# Side-chain changes at the interface of a minibinder and a DUF4329 protein

The target is a DUF4329 domain-containing protein from Rhodobacterales.

Target sequence: MRMLGLLLGLLVLVSPVQASDAQVEALAKQLLRELQAKSIKGNREYCGLIGRRPDGSLVSTRVARGQKAQCRYPLPDPRTVVVASFHTHGAFLKRYDNEVPSLFDVLNDMTAQSDGYVSTPGGRFWHIDGETGTIRLLCGPKCLPWDPRYVDGATGFIAGKYTLQELKARQ

Starting binder sequence: MELTPEQYLEEFETLVAKFLHRQGIPLNVHGVAKEKGYDMVDLAKEFRAELGPNPTDEQIDAFLKRKGLLQ

Co-folded model of the target and the binder:
Amino acid sequence: MRMLGLLLGLLVLVSPVQASDAQVEALAKQLLRELQAKSIKGNREYCGLIGRRPDGSLVSTRVARGQKAQCRYPLPDPRTVVVASFHTHGAFLKRYDNEVPSLFDVLNDMTAQSDGYVSTPGGRFWHIDGETGTIRLLCGPKCLPWDPRYVDGATGFIAGKYTLQELKARQ
Amino acid sequence: MELTPEQYLEEFETLVAKFLHRQGIPLNVHGVAKEKGYDMVDLAKEFRAELGPNPTDEQIDAFLKRKGLLQ
């Protein structure tokens, strides 16, 4: 989400683009924070989409209740433009390795050409760049509500950033 | 000539990712496959052998559900 800027009013031109990205991230973080407890308790993904209305305001879809490893996105309001997806990763499971977005989470966002946000049982909050396939840890572990069963390092070292190729090698 | 392991994986990943996008489903295919004990190259070869190079969404859906990768 980038803007063609005018040279005059540099602070104003930068502010709309930066505020839009920051507003999407903040909304995703708030939604995921609110979903963590029930996602962990039920070991289920919850998911939705963030859209932009014609007036520039953001709105989320309803939140769909998924399953352990999947969640079908709700249909977005056709009057909005989808700008991001979000979903939770259920409960902590050592063998499942759900502290990092999956390869297919990233491939899906790249296919959609839009960003994604993922929360994990350990309380991590991730950004998926739908254009490049790069994922970045925005905060955590234990930044969002987390599963009390979470064990640091149970699936090995978790970096703050992965390219698509690094993520493939990790799987 | 037969595909390489990397080519089988790339084909599987591309087709399944596009399918998942059309369905609106974030799915941890590798995580579920690992939990079930599948080797990803073998899974990709099976996918190609059963569905061919141009599978329909219905065929992809049926394959993923049969393998327990999609609910």

All structures and binding effects here are model predictions, and experiments might show something different.

## The binder's helices and loops

The first mutant changes binder Glu13 to Met and Ala17 to Leu in the first helix, and Ile25 to Met in the strand. Their original contacts are unknown, since the starting design cannot be placed reliably on the target. The modelled interaction gets weaker, and no dependable pose emerges to explain why.

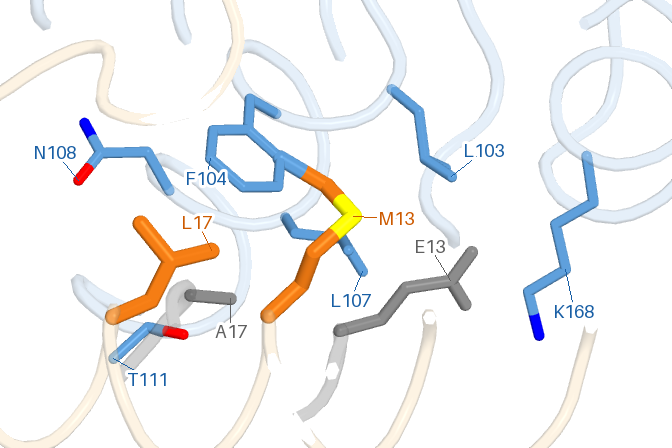
Ala17 to Leu and Glu13 to Met near target Leu103, Phe104, Leu107 and Lys168, with old side chains gray, new ones orange and target residues blue. These views use one predicted model apiece and draw its polar contacts as dashes; the description keeps to bonds found in a majority of the models.

Changing binder Glu35 to Lys reverses a charge in the second helix, at a position with no known partner. The modelled interaction weakens, and the binder's placement remains uncertain.

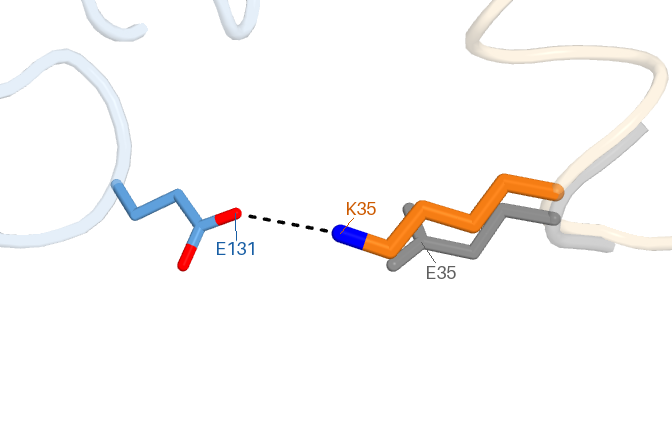
Glu35 to Lys near target Glu131, with the old binder laid onto the new pose.

Another mutant changes binder His21 to Lys, His30 to Glu and Gln71 to Asp, all without established contacts. Together they weaken the modelled interaction, for reasons the unsettled pose cannot reveal.

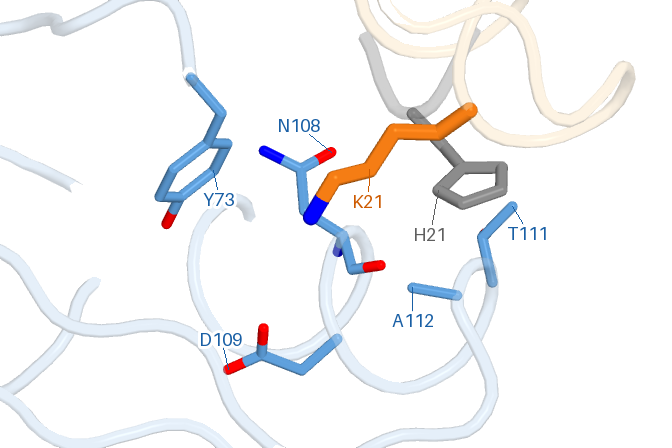
His21 to Lys near target Tyr73, Asn108, Asp109, Thr111 and Ala112.

Binder Gln71 to Glu, made alone, adds negative charge at the chain's end. The modelled interaction is essentially unchanged, and neither residue has reliable contacts.

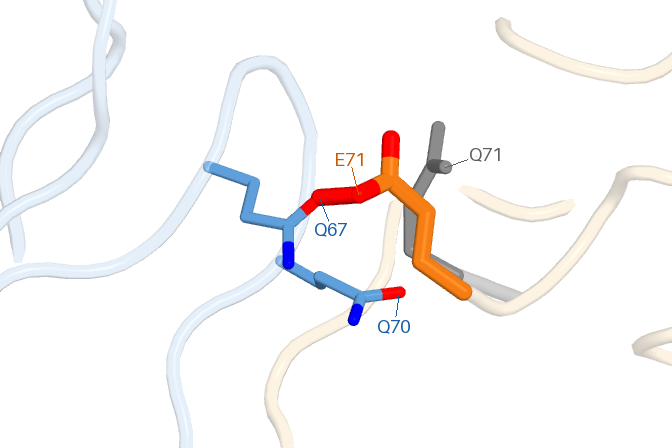
Gln71 to Glu near target Gln67 and Gln70.

Binder Gly24 to Trp puts a large ring in the loop before the strand, where no contact is yet defined. The modelled interaction stays about the same, and the pose is still doubtful.

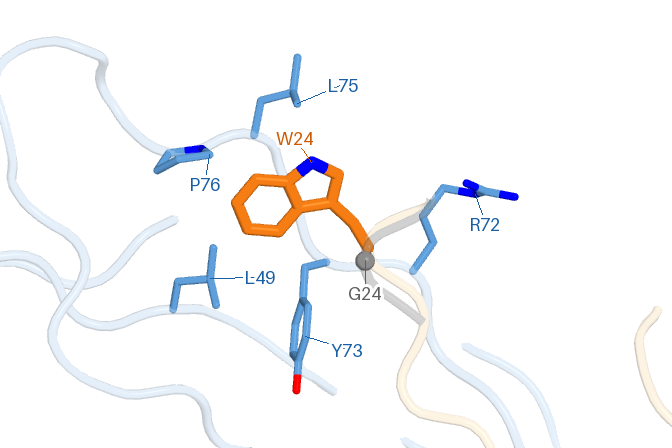
Gly24 to Trp near target Arg72, Tyr73, Leu75 and Pro76.

In the second helix, binder His30, also without a known partner, changes to Tyr. The modelled interaction becomes much stronger, and this mutant replaces the start as the working design. The binder now adopts a well-defined pose, with Tyr30 against target Leu103, Phe104 and Gln171. The larger aromatic ring probably covers the hydrophobic Leu103 and Phe104 better than the more polar histidine can.

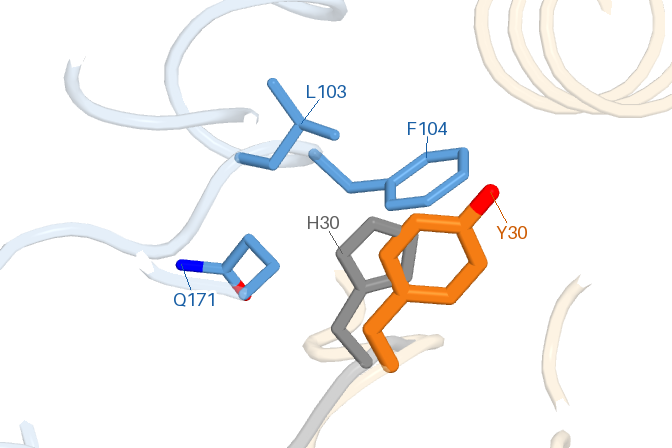
His30 to Tyr beside target Leu103, Phe104 and Gln171.

## The binder's strand and its flanks

Just after the strand, binder Asn28 changes to Arg. The asparagine shares a backbone hydrogen bond with target Ala69, hydrogen-bonds to Tyr96, and rests against Tyr96 and Ser102. The modelled interaction gets much weaker. Arg28 gains a salt bridge with target Glu45 and a hydrogen bond to the Lys68 backbone, but loses the bond to Tyr96, while binder Lys34 leaves target Gln171. Accommodating a long, charged side chain may cost more than its new bonds return.

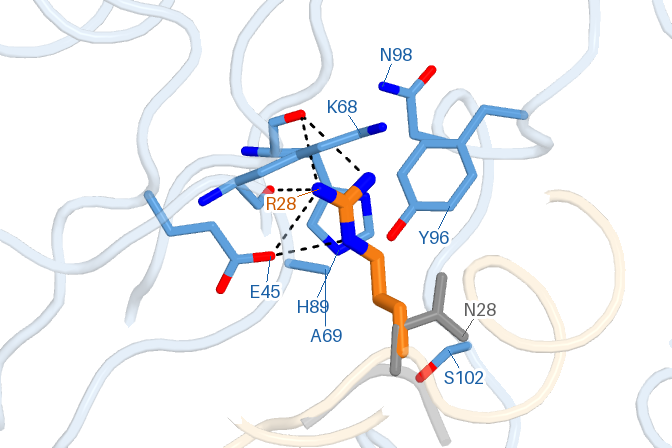
Asn28 to Arg among target Glu45, Lys68, Ala69, Tyr96 and Ser102.

The next mutant changes binder Gly24 to Glu, Val29 to Trp and Leu69 to His. Gly24 pairs with the backbone of target Tyr73, Val29 lies against target Phe104, and Leu69 grazes target Gln70. The modelled interaction is far weaker, and the binder no longer has a reliable pose. Crowding at Phe104 or strain in the glycine loop could be responsible, but the changes cannot be separated.

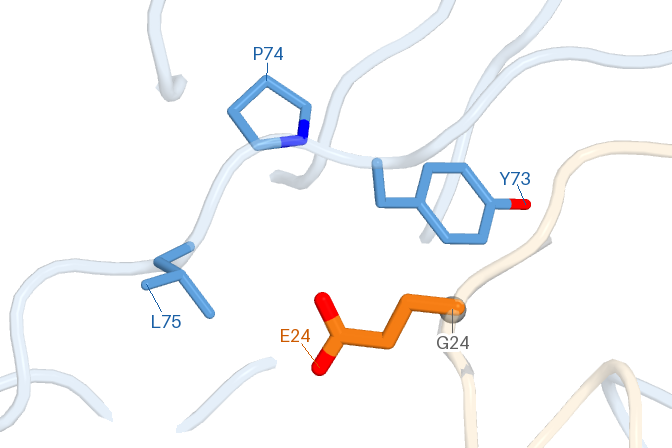
Gly24 to Glu near target Tyr73, Pro74 and Leu75, with the mutant laid onto the earlier pose.

Binder Pro26 to Ser is paired with Tyr30 to Pro. Pro26 touches target Cys71 and Tyr73, bonding to the Cys71 backbone, while Tyr30 covers target Leu103, Phe104 and Gln171. The modelled interaction gets stronger, and both changes enter the working design. Ser26 keeps the backbone bond and adds hydrogen bonds to target Glu45 and His87, while Pro30 retains Phe104 and Gln171. Binder Leu20 also reaches target Phe104, and the Ile25 backbone bonds to target Asn108, although Lys34 loses its contacts. The new bonds may help, but neither change can be credited alone.

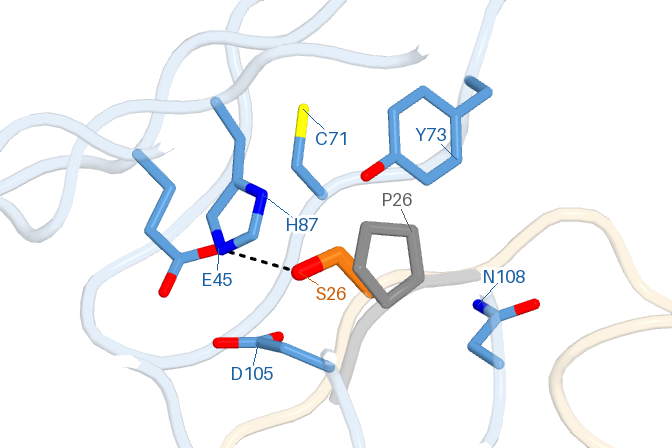
Pro26 to Ser among target Glu45, Cys71, Tyr73 and His87.

In the first helix, binder Ala17, which touches target Leu107, changes to Ser. Little happens to the modelled interaction. Serine keeps the same contact, and its hydroxyl apparently adds nothing beside a leucine.

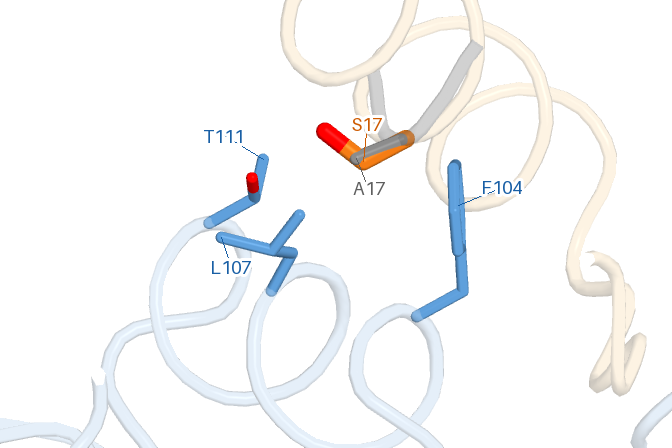
Ala17 to Ser near target Phe104, Leu107 and Thr111.

Binder Ile25 to Val shortens a side chain lying along target Arg72. The modelled interaction holds roughly steady, and the working design keeps Ile. Valine preserves that packing and the backbone bond to target Asn108, which may be why losing the contacts of binder Leu20 with target Phe104 and binder Ser26 with target His87 matters little.

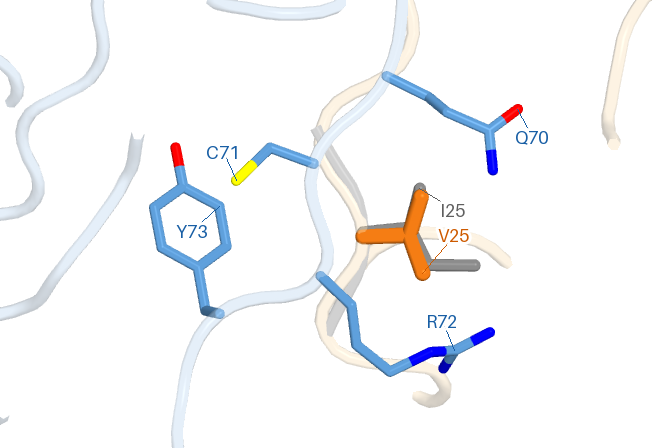
Ile25 to Val beside target Gln70, Cys71, Arg72 and Tyr73.

Binder Leu27, which only brushes target Ala69, Gln70, Ser102 and Phe104, changes to Thr. A weaker modelled interaction results. Thr27 bonds to the backbone of target Ala69 and packs against Gln70, but binder Ser26 loses its bond to target Glu45. A polar group here may disturb its neighbour without a net gain.

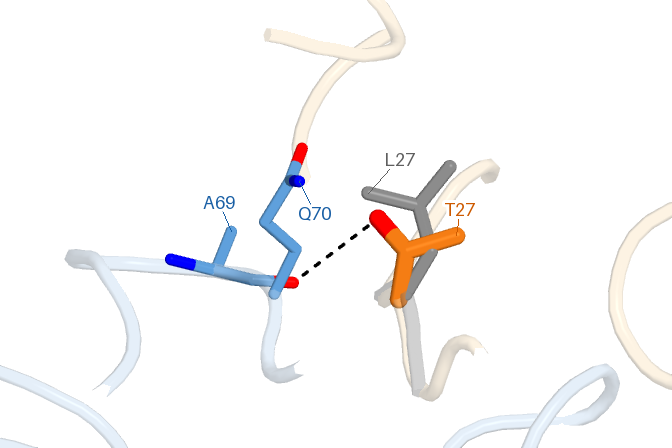
Leu27 to Thr beside target Ala69 and Gln70.

The same lightly engaged binder Leu27 changes to Asn, together with Asn28 to Phe. Asn28 currently touches target Tyr96 and Ser102 and pairs with the Ala69 backbone. The modelled interaction weakens. Asn27 makes only glancing contacts, while Phe28 keeps the existing ones and extends to target His89, Asp97 and Asn98. A hydrophobic ring may suit these polar surroundings poorly, though either change could be at fault.

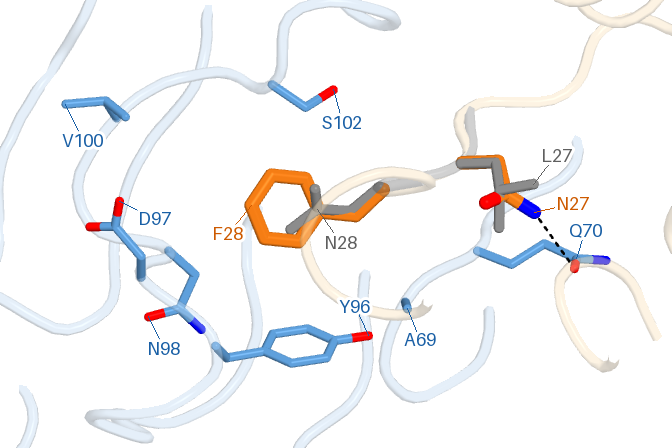
Asn28 to Phe and Leu27 to Asn near target Ala69, Gln70, Tyr96, Asp97 and Ser102.

Binder Ser26 to Ile removes the hydroxyl that bonds to target Glu45 and His87, from a residue that also touches Tyr73. The modelled interaction strengthens, and the working design takes up the change. Ile26 keeps the backbone bond to target Cys71 and packs against Cys71, Tyr73, His87, Asp105 and Asn108, while binder Ala17 gains contact with target Phe104. Filling this space seems to be worth more than serine's hydrogen bonds.

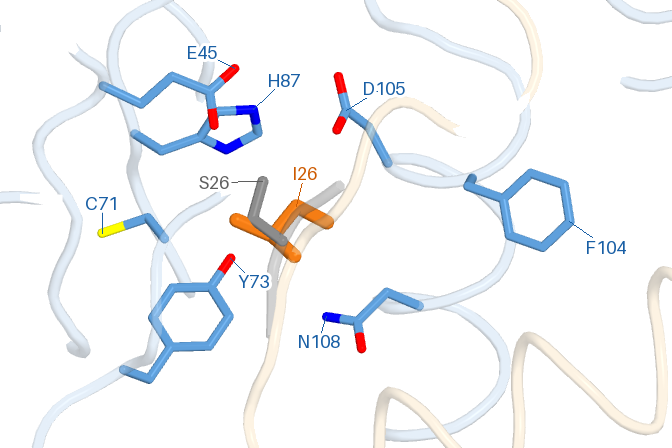
Ser26 to Ile among target Cys71, Tyr73, His87, Asp105 and Asn108.

## The target's Phe104 face and Gln70 edge

One mutant combines binder Ala17 to Ile, Leu27 to Ala and Pro30 to Tyr. Ala17 touches target Phe104 and Leu107, Leu27 touches target Gln70, and Pro30 touches target Phe104 and Gln171. The modelled interaction gets stronger, making this the working design. Ile17 extends to target Asn108, Ala27 still meets Gln70, and Tyr30 trades Gln171 for Leu103, although binder Glu13 no longer packs on the target helix. Fuller hydrophobic cover around Phe104 is a plausible cause, but the individual contributions are unresolved.

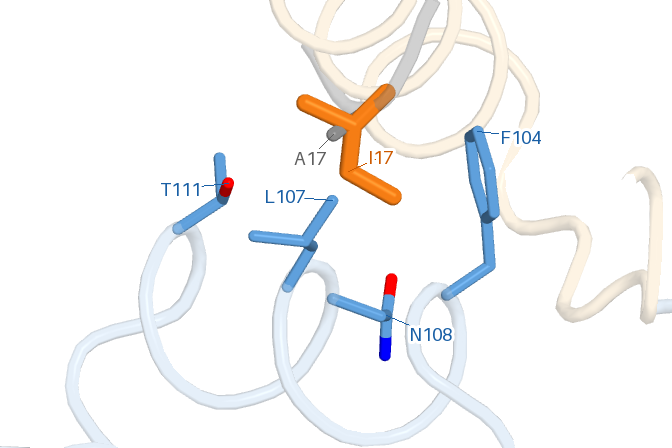
Ala17 to Ile beside target Phe104, Leu107, Asn108 and Thr111.

Near the end of the binder chain, Leu70, which skims target Gln70, changes to Tyr. The modelled interaction is much as before, so Leu stays. Tyrosine makes equally little contact, suggesting that this position is peripheral.

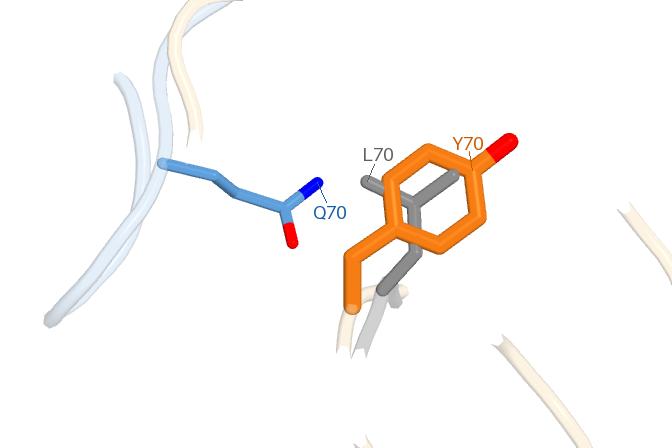
Leu70 to Tyr near target Gln70.

## What the target asks of a binder

The best design carries Ala17 to Ile, Pro26 to Ile, Leu27 to Ala and His30 to Tyr. Its modelled interaction is much stronger than that of the start, and its interface is predicted with confidence.

Best binder sequence: MELTPEQYLEEFETLVIKFLHRQGIIANVYGVAKEKGYDMVDLAKEFRAELGPNPTDEQIDAFLKRKGLLQ

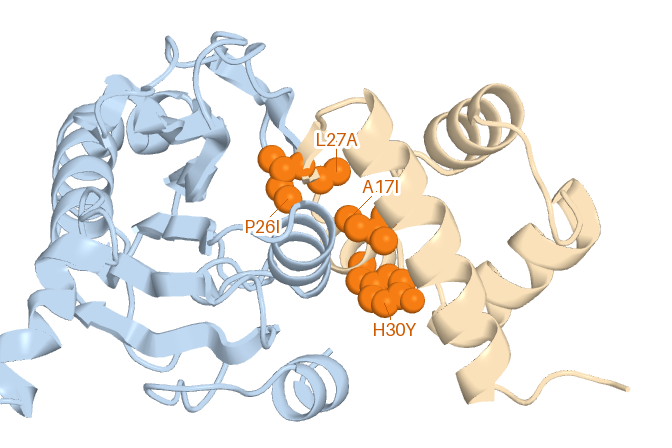
The whole final complex, with the target pale blue, the binder pale orange and side chains that differ from the start as orange spheres.

The predictions favor hydrophobic cover over the target helix bearing Leu103, Phe104 and Leu107. Binder Val16, Ile17, Leu20, Val29 and Tyr30 all meet target Phe104. Tyr30 has the clearest individual support, although proline there is tolerated alongside Ser26.

They also favor backbone pairing of binder positions 24, 26 and 28 with target Tyr73, Cys71 and Ala69. Along this stretch, position 25 accepts Ile or Val, position 26 prefers space-filling Ile to Ser, position 27 can be as small as Ala, and position 28 is best left as Asn, bonded to target Tyr96. In the best design, binder Glu13 and Glu35 add salt bridges to target Lys168 and Lys68, respectively.

The predictions argue against Arg at binder position 28, Thr at 27 and, less securely, Lys at 35. Asn27 with Phe28, and Glu24 with Trp29 and His69, are disfavored as combinations. Extra polar bonds alone do not ensure stronger predicted binding to this target, which appears to reward close packing around an intact backbone pairing.